Antibody variants against a blue copper domain protein

The target is a blue (type 1) copper domain-containing protein from Nitrospirota. The site is made mostly of loops, which mix hydrophobic and charged side chains with exposed backbone.

Target sequence: MKRTIYALITFILLSAGTAYGKTFTLKTTMSGEFAFVGPDGTKNPTLELHEGDVVELIIENGDGAPHVFAIPELEVKSNRVDTVGERTIVRFVVKKGVFKYFCPLPGHRRLGMEGTIVCRRK

Starting antibody Fv: VH: EVQLVQSGAEVKKPGESLKISCKGSGYTFTSSGIGWVRQMPGKGLEWMGIINPDDSAIRYSPSFQGQVTISADKSITTAYLQWSSLKASDTAMYYCARLNRDGDTYSQHWGQGTLVTVSS VL: DIVMTQTPLSSPVTLGQPASISCRSSQSLDYDEEYGLLYWLQQRPGQPPRLLIYEISKRASGVPDRFSGSGAGTDFTLKISRVEAEDVGVYYCMQVLSFNRTFGGGTKVEIK

Backbone model:
Amino acid sequence: MKRTIYALITFILLSAGTAYGKTFTLKTTMSGEFAFVGPDGTKNPTLELHEGDVVELIIENGDGAPHVFAIPELEVKSNRVDTVGERTIVRFVVKKGVFKYFCPLPGHRRLGMEGTIVCRRK
Amino acid sequence: EVQLVQSGAEVKKPGESLKISCKGSGYTFTSSGIGWVRQMPGKGLEWMGIINPDDSAIRYSPSFQGQVTISADKSITTAYLQWSSLKASDTAMYYCARLNRDGDTYSQHWGQGTLVTVSS
Amino acid sequence: DIVMTQTPLSSPVTLGQPASISCRSSQSLDYDEEYGLLYWLQQRPGQPPRLLIYEISKRASGVPDRFSGSGAGTDFTLKISRVEAEDVGVYYCMQVLSFNRTFGGGTKVEIK
């Protein structure tokens, strides 16, 4: 009886898992002004998404200053990463549109910690 | 146990070069930054800069940019502070420090200091 | 650079009496309601500095509860409720908001 119920629940979860997934990794940089940097070294990369993408964003502190990843228009905000090597993960879904991501700590956006999310129709 | 062990005291003349060391142990060396702090005799603390040992990226305080070189060798878990040409005004105690945050827990570990004396 | 102004320069105190140290920053160090960007260090004579208070008011591991930090915006205070002989030393505030950390000038606590 219990094993049949678990199998049915597992099937439902697998069906829900057909949503399109995207993983990004950004590291905060000592090079120049503040920036979020992709694995290839691109500063403040434009994140390309499609409607229905389930985003997993990994932020690593690379510079030893405190940082937060935020998309305030979407009420997305990571935990703060303060020390070199500290990591946090934020998960979100984005509606179609163009949004700014940035570090909201005082002065950090002005010092260069801002990028763009482009979410296109599926 | 996390430890930062610095090289011994140095007595130098103006114009000489110097490289002092800070060896980390008891943690994954590349998972934390190493900062350097100067304390001139009878004076307060001054932030000099920080290195990320994983990628060797460095950020200097503006007052120290071009005055010292910060480096690290992750194969021997050691950070360095070096001068190409010492001045009498470089006479000070120099500390290395590790800052770490794991969840809500924040910790610091400081080296014992390296006294550098540059005769005038 | 964020300027940190610390007063008094020297705080001679009778053993067992309170001490209060003030730190002012040139810009706000409280980001949101949960976290502060102001730390306090203690340096005993002949020793390296050690972390005393982080995030304005949180005691580091092993720090006695006679030490307390408070403040908001640009004004911060370290208090020692009952000074003991082992509390002699110099106390520094430090901002961690910018990549270029800066310290207050220090306050020497001594027994009179």

Binder residues carry H: for the heavy chain or L: for the light, numbered sequentially along each; target residues have no prefix. All structures and outcomes here are computed, not measured.

1. Would I regret ordering H:L99D+H:R101S? Probably, as predicted binding is far worse than for the starting design. Originally, H:Arg101 forms a salt bridge with Asp82 and lies against Glu86, while H:Leu99 grazes Thr83. The variant cannot be placed reliably. Removing a positive charge and adding a negative one near this acidic patch may be responsible, though the trial does not separate the changes.

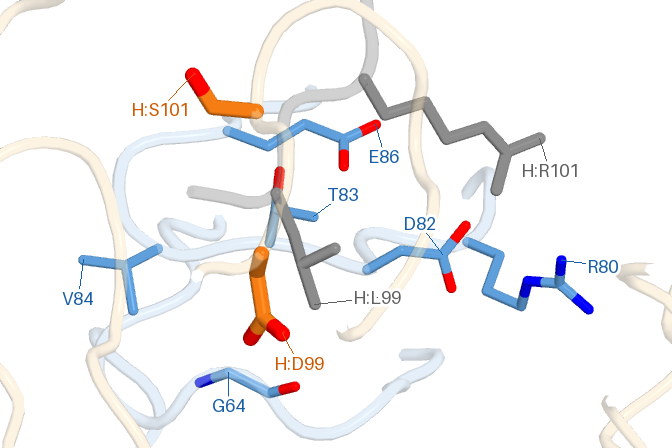
H:L99D+H:R101S near Asp82, Thr83 and Glu86, with old side chains gray, new ones orange and target residues blue. Throughout, dashed lines are the polar contacts of just the one model drawn; the text follows the consensus of the predictions, so the two can differ.

2. Were the binder to carry H:R101W, how would it fare? Likely far worse than the starting design. No dependable binding arrangement emerges. Tryptophan is large but cannot replace the salt bridge to Asp82, which suggests that bulk is no substitute for arginine's charge and flexible reach.

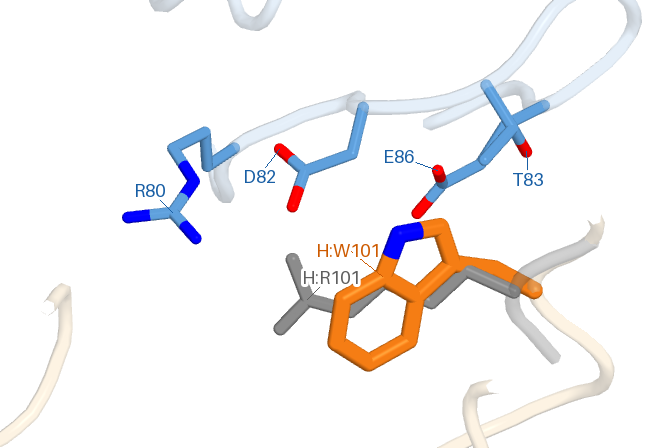
H:R101W laid onto the earlier design's pose, beside Arg80, Asp82, Thr83 and Glu86.

3. Is binding better after H:S31N+H:A57M, or not? It is predicted to be about the same, so neither change is kept. H:Asn31 skims Val84 and Gly85 as serine does. H:Met57 retains alanine's contact with Met30 and also reaches Asp63. Elsewhere, L:Phe99 gains contact with Met30, while H:Arg59 loses its hydrogen bond to the Gly32 backbone, so gains and losses may cancel.

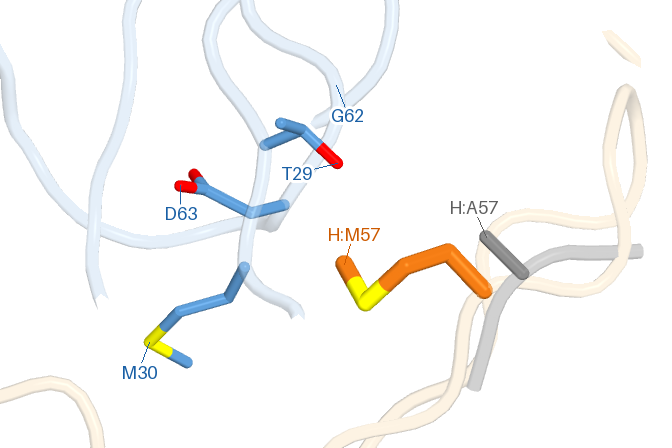
H:A57M with Thr29, Met30, Gly62 and Asp63.

4. Does H:R101P make the binder less effective? Yes, far less in the prediction, and its position on the target becomes uncertain. Proline cannot pair with Asp82, and its rigid ring may disturb the backbone hydrogen bond with Thr83. Serine, tryptophan and proline all remove the positive charge, a plausible common cause.

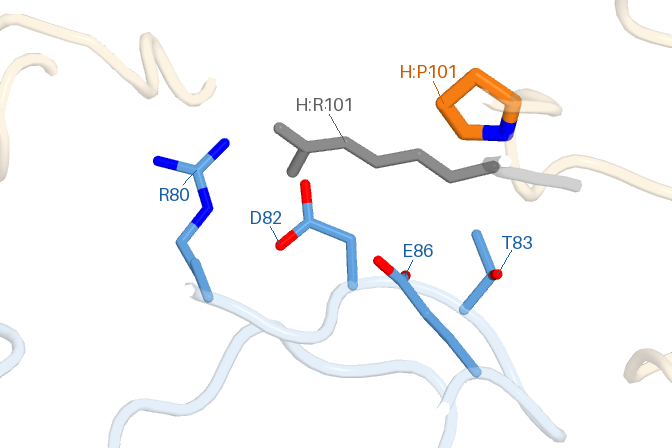
H:R101P laid onto the earlier design's pose, beside Arg80, Asp82, Thr83 and Glu86.

5. Is H:Y106F an order I would regret? No, predicted binding improves, making this the best design so far. Both rings rest against Thr83, so the contacts do not explain the gain. Tyrosine's hydroxyl may simply be costly to shield from water here.

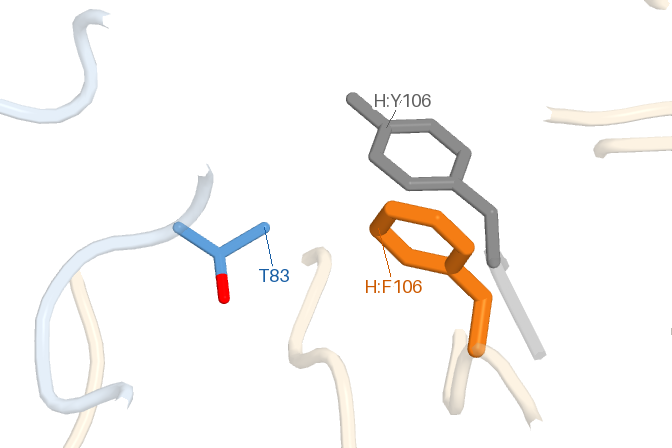
H:Y106F beside Thr83.

6. How would a binder with L:L37R fare against the best design so far? Likely far worse. L:Leu37 sits against Pro66 and Arg80, whereas the arginine variant has no trustworthy placement. A long, positive side chain probably suits neither the nonpolar proline ring nor the like charge of Arg80.

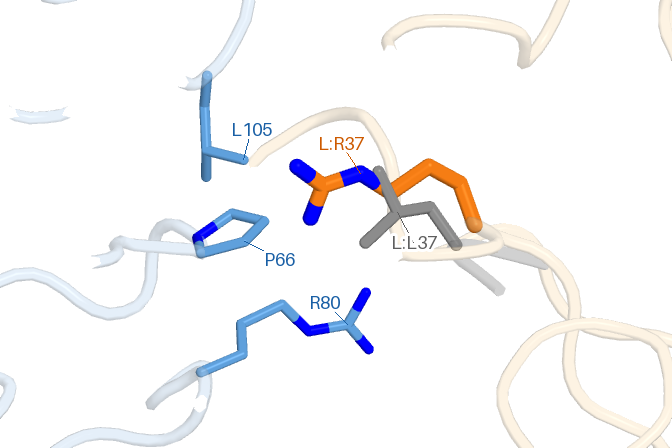
L:L37R with Pro66, Arg80 and Leu105.

7. Does binding improve with L:L37M, or not? No, it is predicted to worsen. Methionine keeps leucine's contacts with Pro66 and Arg80 and adds Leu105, but neighbouring L:Gly36 loses its backbone hydrogen bond to Arg80. Together with the arginine result, this suggests that leucine's shorter, branched shape matters as well as its hydrophobicity.

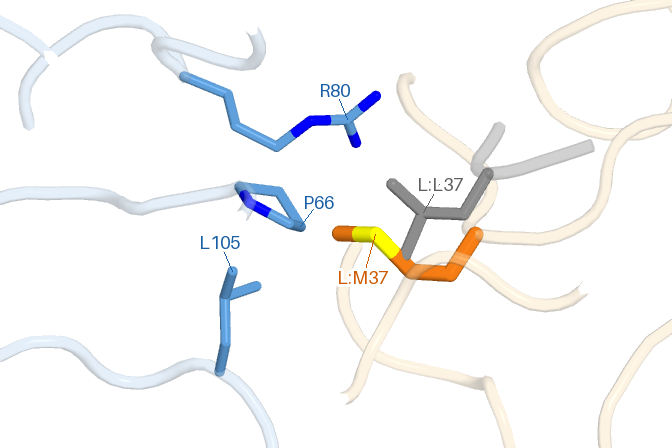
L:L37M with Pro66, Arg80 and Leu105.

8. Does H:G33I render the binder less effective? Yes, computed binding is far worse. H:Gly33 only just reaches Val84, and with isoleucine no reliable complex is obtained. Glycine has no side chain, so a bulky, branched replacement may crowd the approach to the target.

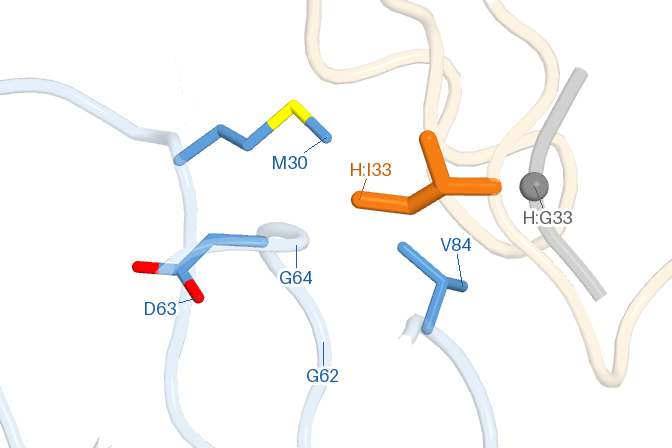
H:G33I laid onto the earlier design's pose, near Met30, Asp63, Gly64 and Val84.

9. Would I be sorry to have ordered H:G33A? Probably, since predicted binding is worse. Alanine turns glycine's faint touch on Val84 into real packing, yet the backbone hydrogen bond from L:Gly36 to Arg80 disappears. A like-charge approach between H:Asp54 and Glu60 also goes, without rescuing the result. The penalty grows from alanine to isoleucine, consistent with limited room.

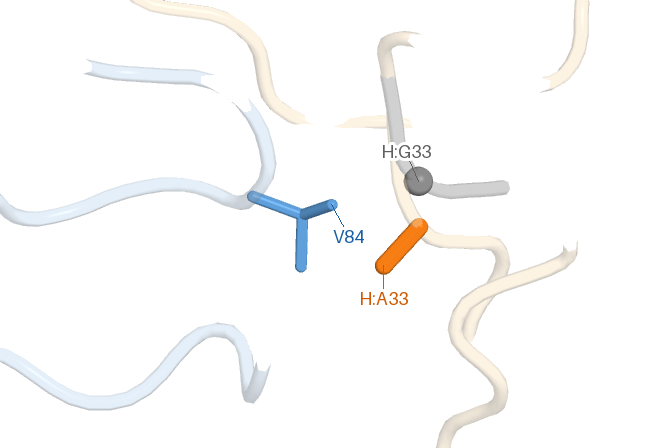
H:G33A beside Val84.

10. If the binder carried L:D30G, how would it compare? Likely better, and the change is carried forward with H:Y106F. L:Asp30 has no lasting target contact, and glycine merely brushes Pro106. Nearby, however, L:Glu34 gains a salt bridge with Lys77 and a backbone hydrogen bond to Arg80, while L:Tyr35 shifts from Arg80 to Lys77. Glycine's flexibility may let the loop settle more favorably.

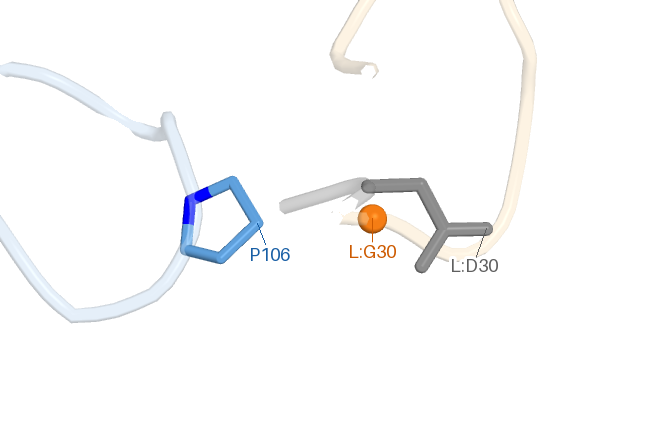
L:D30G near Pro106, with the old binder laid onto the new pose.

11. Is binding better after H:N100V+L:F99N, or not? Yes, it is predicted to be far better, and both changes are kept. H:Val100 grazes Thr83 as asparagine does. L:Asn99 trades phenylalanine's packing against Phe34 and Asp63 for a hydrogen bond to the Asp63 backbone, a natural partner for an amide. H:Leu99 now presses against Thr83 and H:Phe106 against Asp82, while H:Arg59 exchanges hydrogen bonds to the Met30 and Gly32 backbone for packing against Gly32. This trial alone cannot divide the credit.

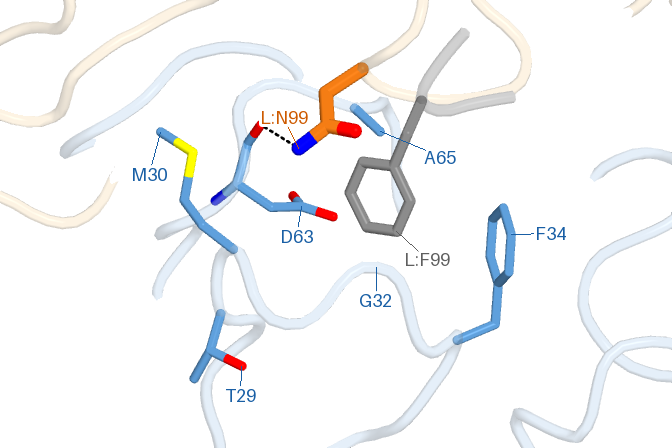
L:F99N with Met30, Gly32, Phe34 and Asp63.

12. Does H:I50Y+L:S98I leave the binder less effective? Yes, modelled binding is far worse. H:Tyr50 extends beyond isoleucine's Met30 contact to Gly64 and Val84, and L:Ile98 meets Phe34 as serine does. However, H:Leu99 loses its packing with Thr83 and L:Leu97 with Phe34. Like charges also draw close, H:Asp54 to Glu60 and H:Arg101 to Arg80. Either larger side chain, or both, may push the interface out of register.

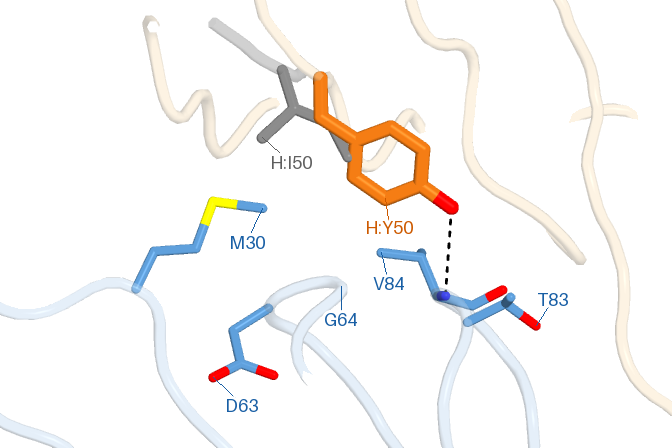
H:I50Y with Met30, Gly64, Thr83 and Val84.

13. Would ordering H:S31D+H:N52S be cause for regret? Not really, as expected binding is about unchanged, and neither change is kept. H:Asp31 stays at the fringe of Val84 and Gly85, like serine. H:Asn52 rests against Val84, whereas H:Ser52 only skims it and Met30. Both positions seem tolerant of these small polar residues, although opposing effects could be hidden.

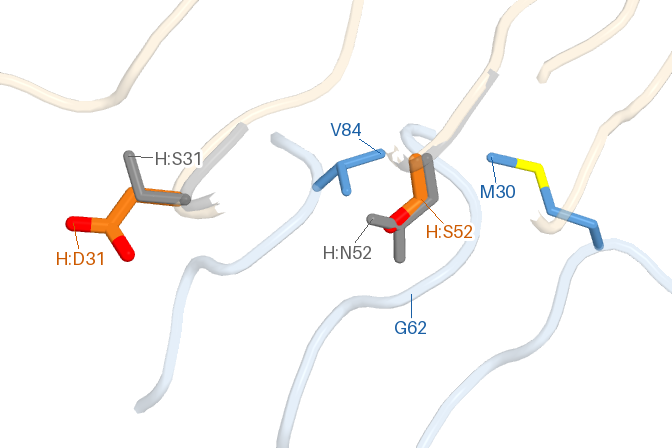
H:S31D+H:N52S with Met30, Gly62 and Val84.

14. With L:N99F, how would the binder fare against the best design so far? Likely worse, so asparagine stays. Phenylalanine regains Phe34 but gives up the hydrogen bond to the Asp63 backbone, and L:Leu97 loses its own Phe34 contact. H:Arg59 recovers its hydrogen bonds and H:Asp55 pairs with Lys27, apparently without making up the difference. This reversal isolates a benefit from L:Asn99, while the share due to H:Val100 remains unsettled.

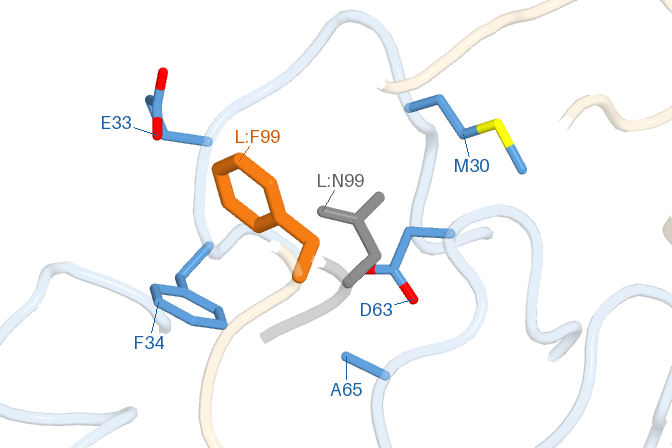
L:N99F with Met30, Phe34, Asp63 and Ala65.

The best design overall comes from trial 11 and carries H:N100V+H:Y106F+L:D30G+L:F99N. It is predicted to bind far better than the start, with a confidently modelled interface.

Final sequence: VH: EVQLVQSGAEVKKPGESLKISCKGSGYTFTSSGIGWVRQMPGKGLEWMGIINPDDSAIRYSPSFQGQVTISADKSITTAYLQWSSLKASDTAMYYCARLVRDGDTFSQHWGQGTLVTVSS VL: DIVMTQTPLSSPVTLGQPASISCRSSQSLGYDEEYGLLYWLQQRPGQPPRLLIYEISKRASGVPDRFSGSGAGTDFTLKISRVEAEDVGVYYCMQVLSNNRTFGGGTKVEIK

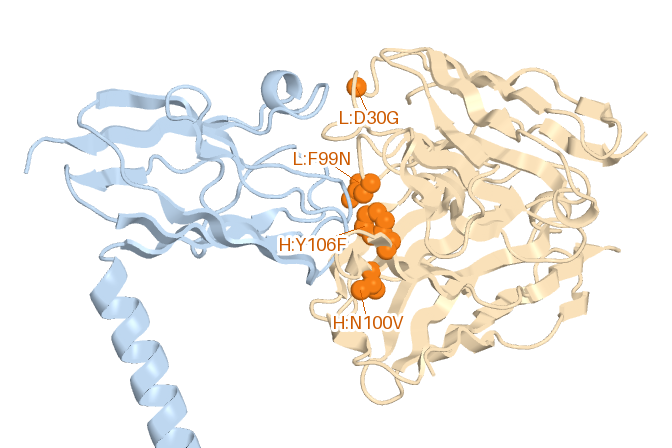
The whole final complex, with the target pale blue, the binder pale orange and side chains that differ from the start as orange spheres.

What does this target want from a binder? The predictions favor complementary charges: H:Arg101 against Asp82 and Glu86, L:Glu34 against Lys77, and L:Glu55 against Arg80. They favor well-fitted hydrophobic side chains, with H:Leu99 and H:Phe106 at Thr83, H:Ile50 at Met30, L:Leu37 at Pro66 and Pro106, and L:Leu97 at Phe34 and His108. The backbone of Asp63 and Gly64 suits hydrogen-bonding partners, here L:Asn99 and L:Arg101. H:Gly33 and L:Gly30 are preferred to the alternatives tried, probably for room and flexibility.

The predictions argue against neutral replacements for H:Arg101, longer side chains in place of L:Leu37, added bulk at H:Gly33, and enlarging H:Ile50 and L:Ser98 together. Extra contact at a changed residue can come at the expense of contacts elsewhere, so each change is best judged across the whole interface.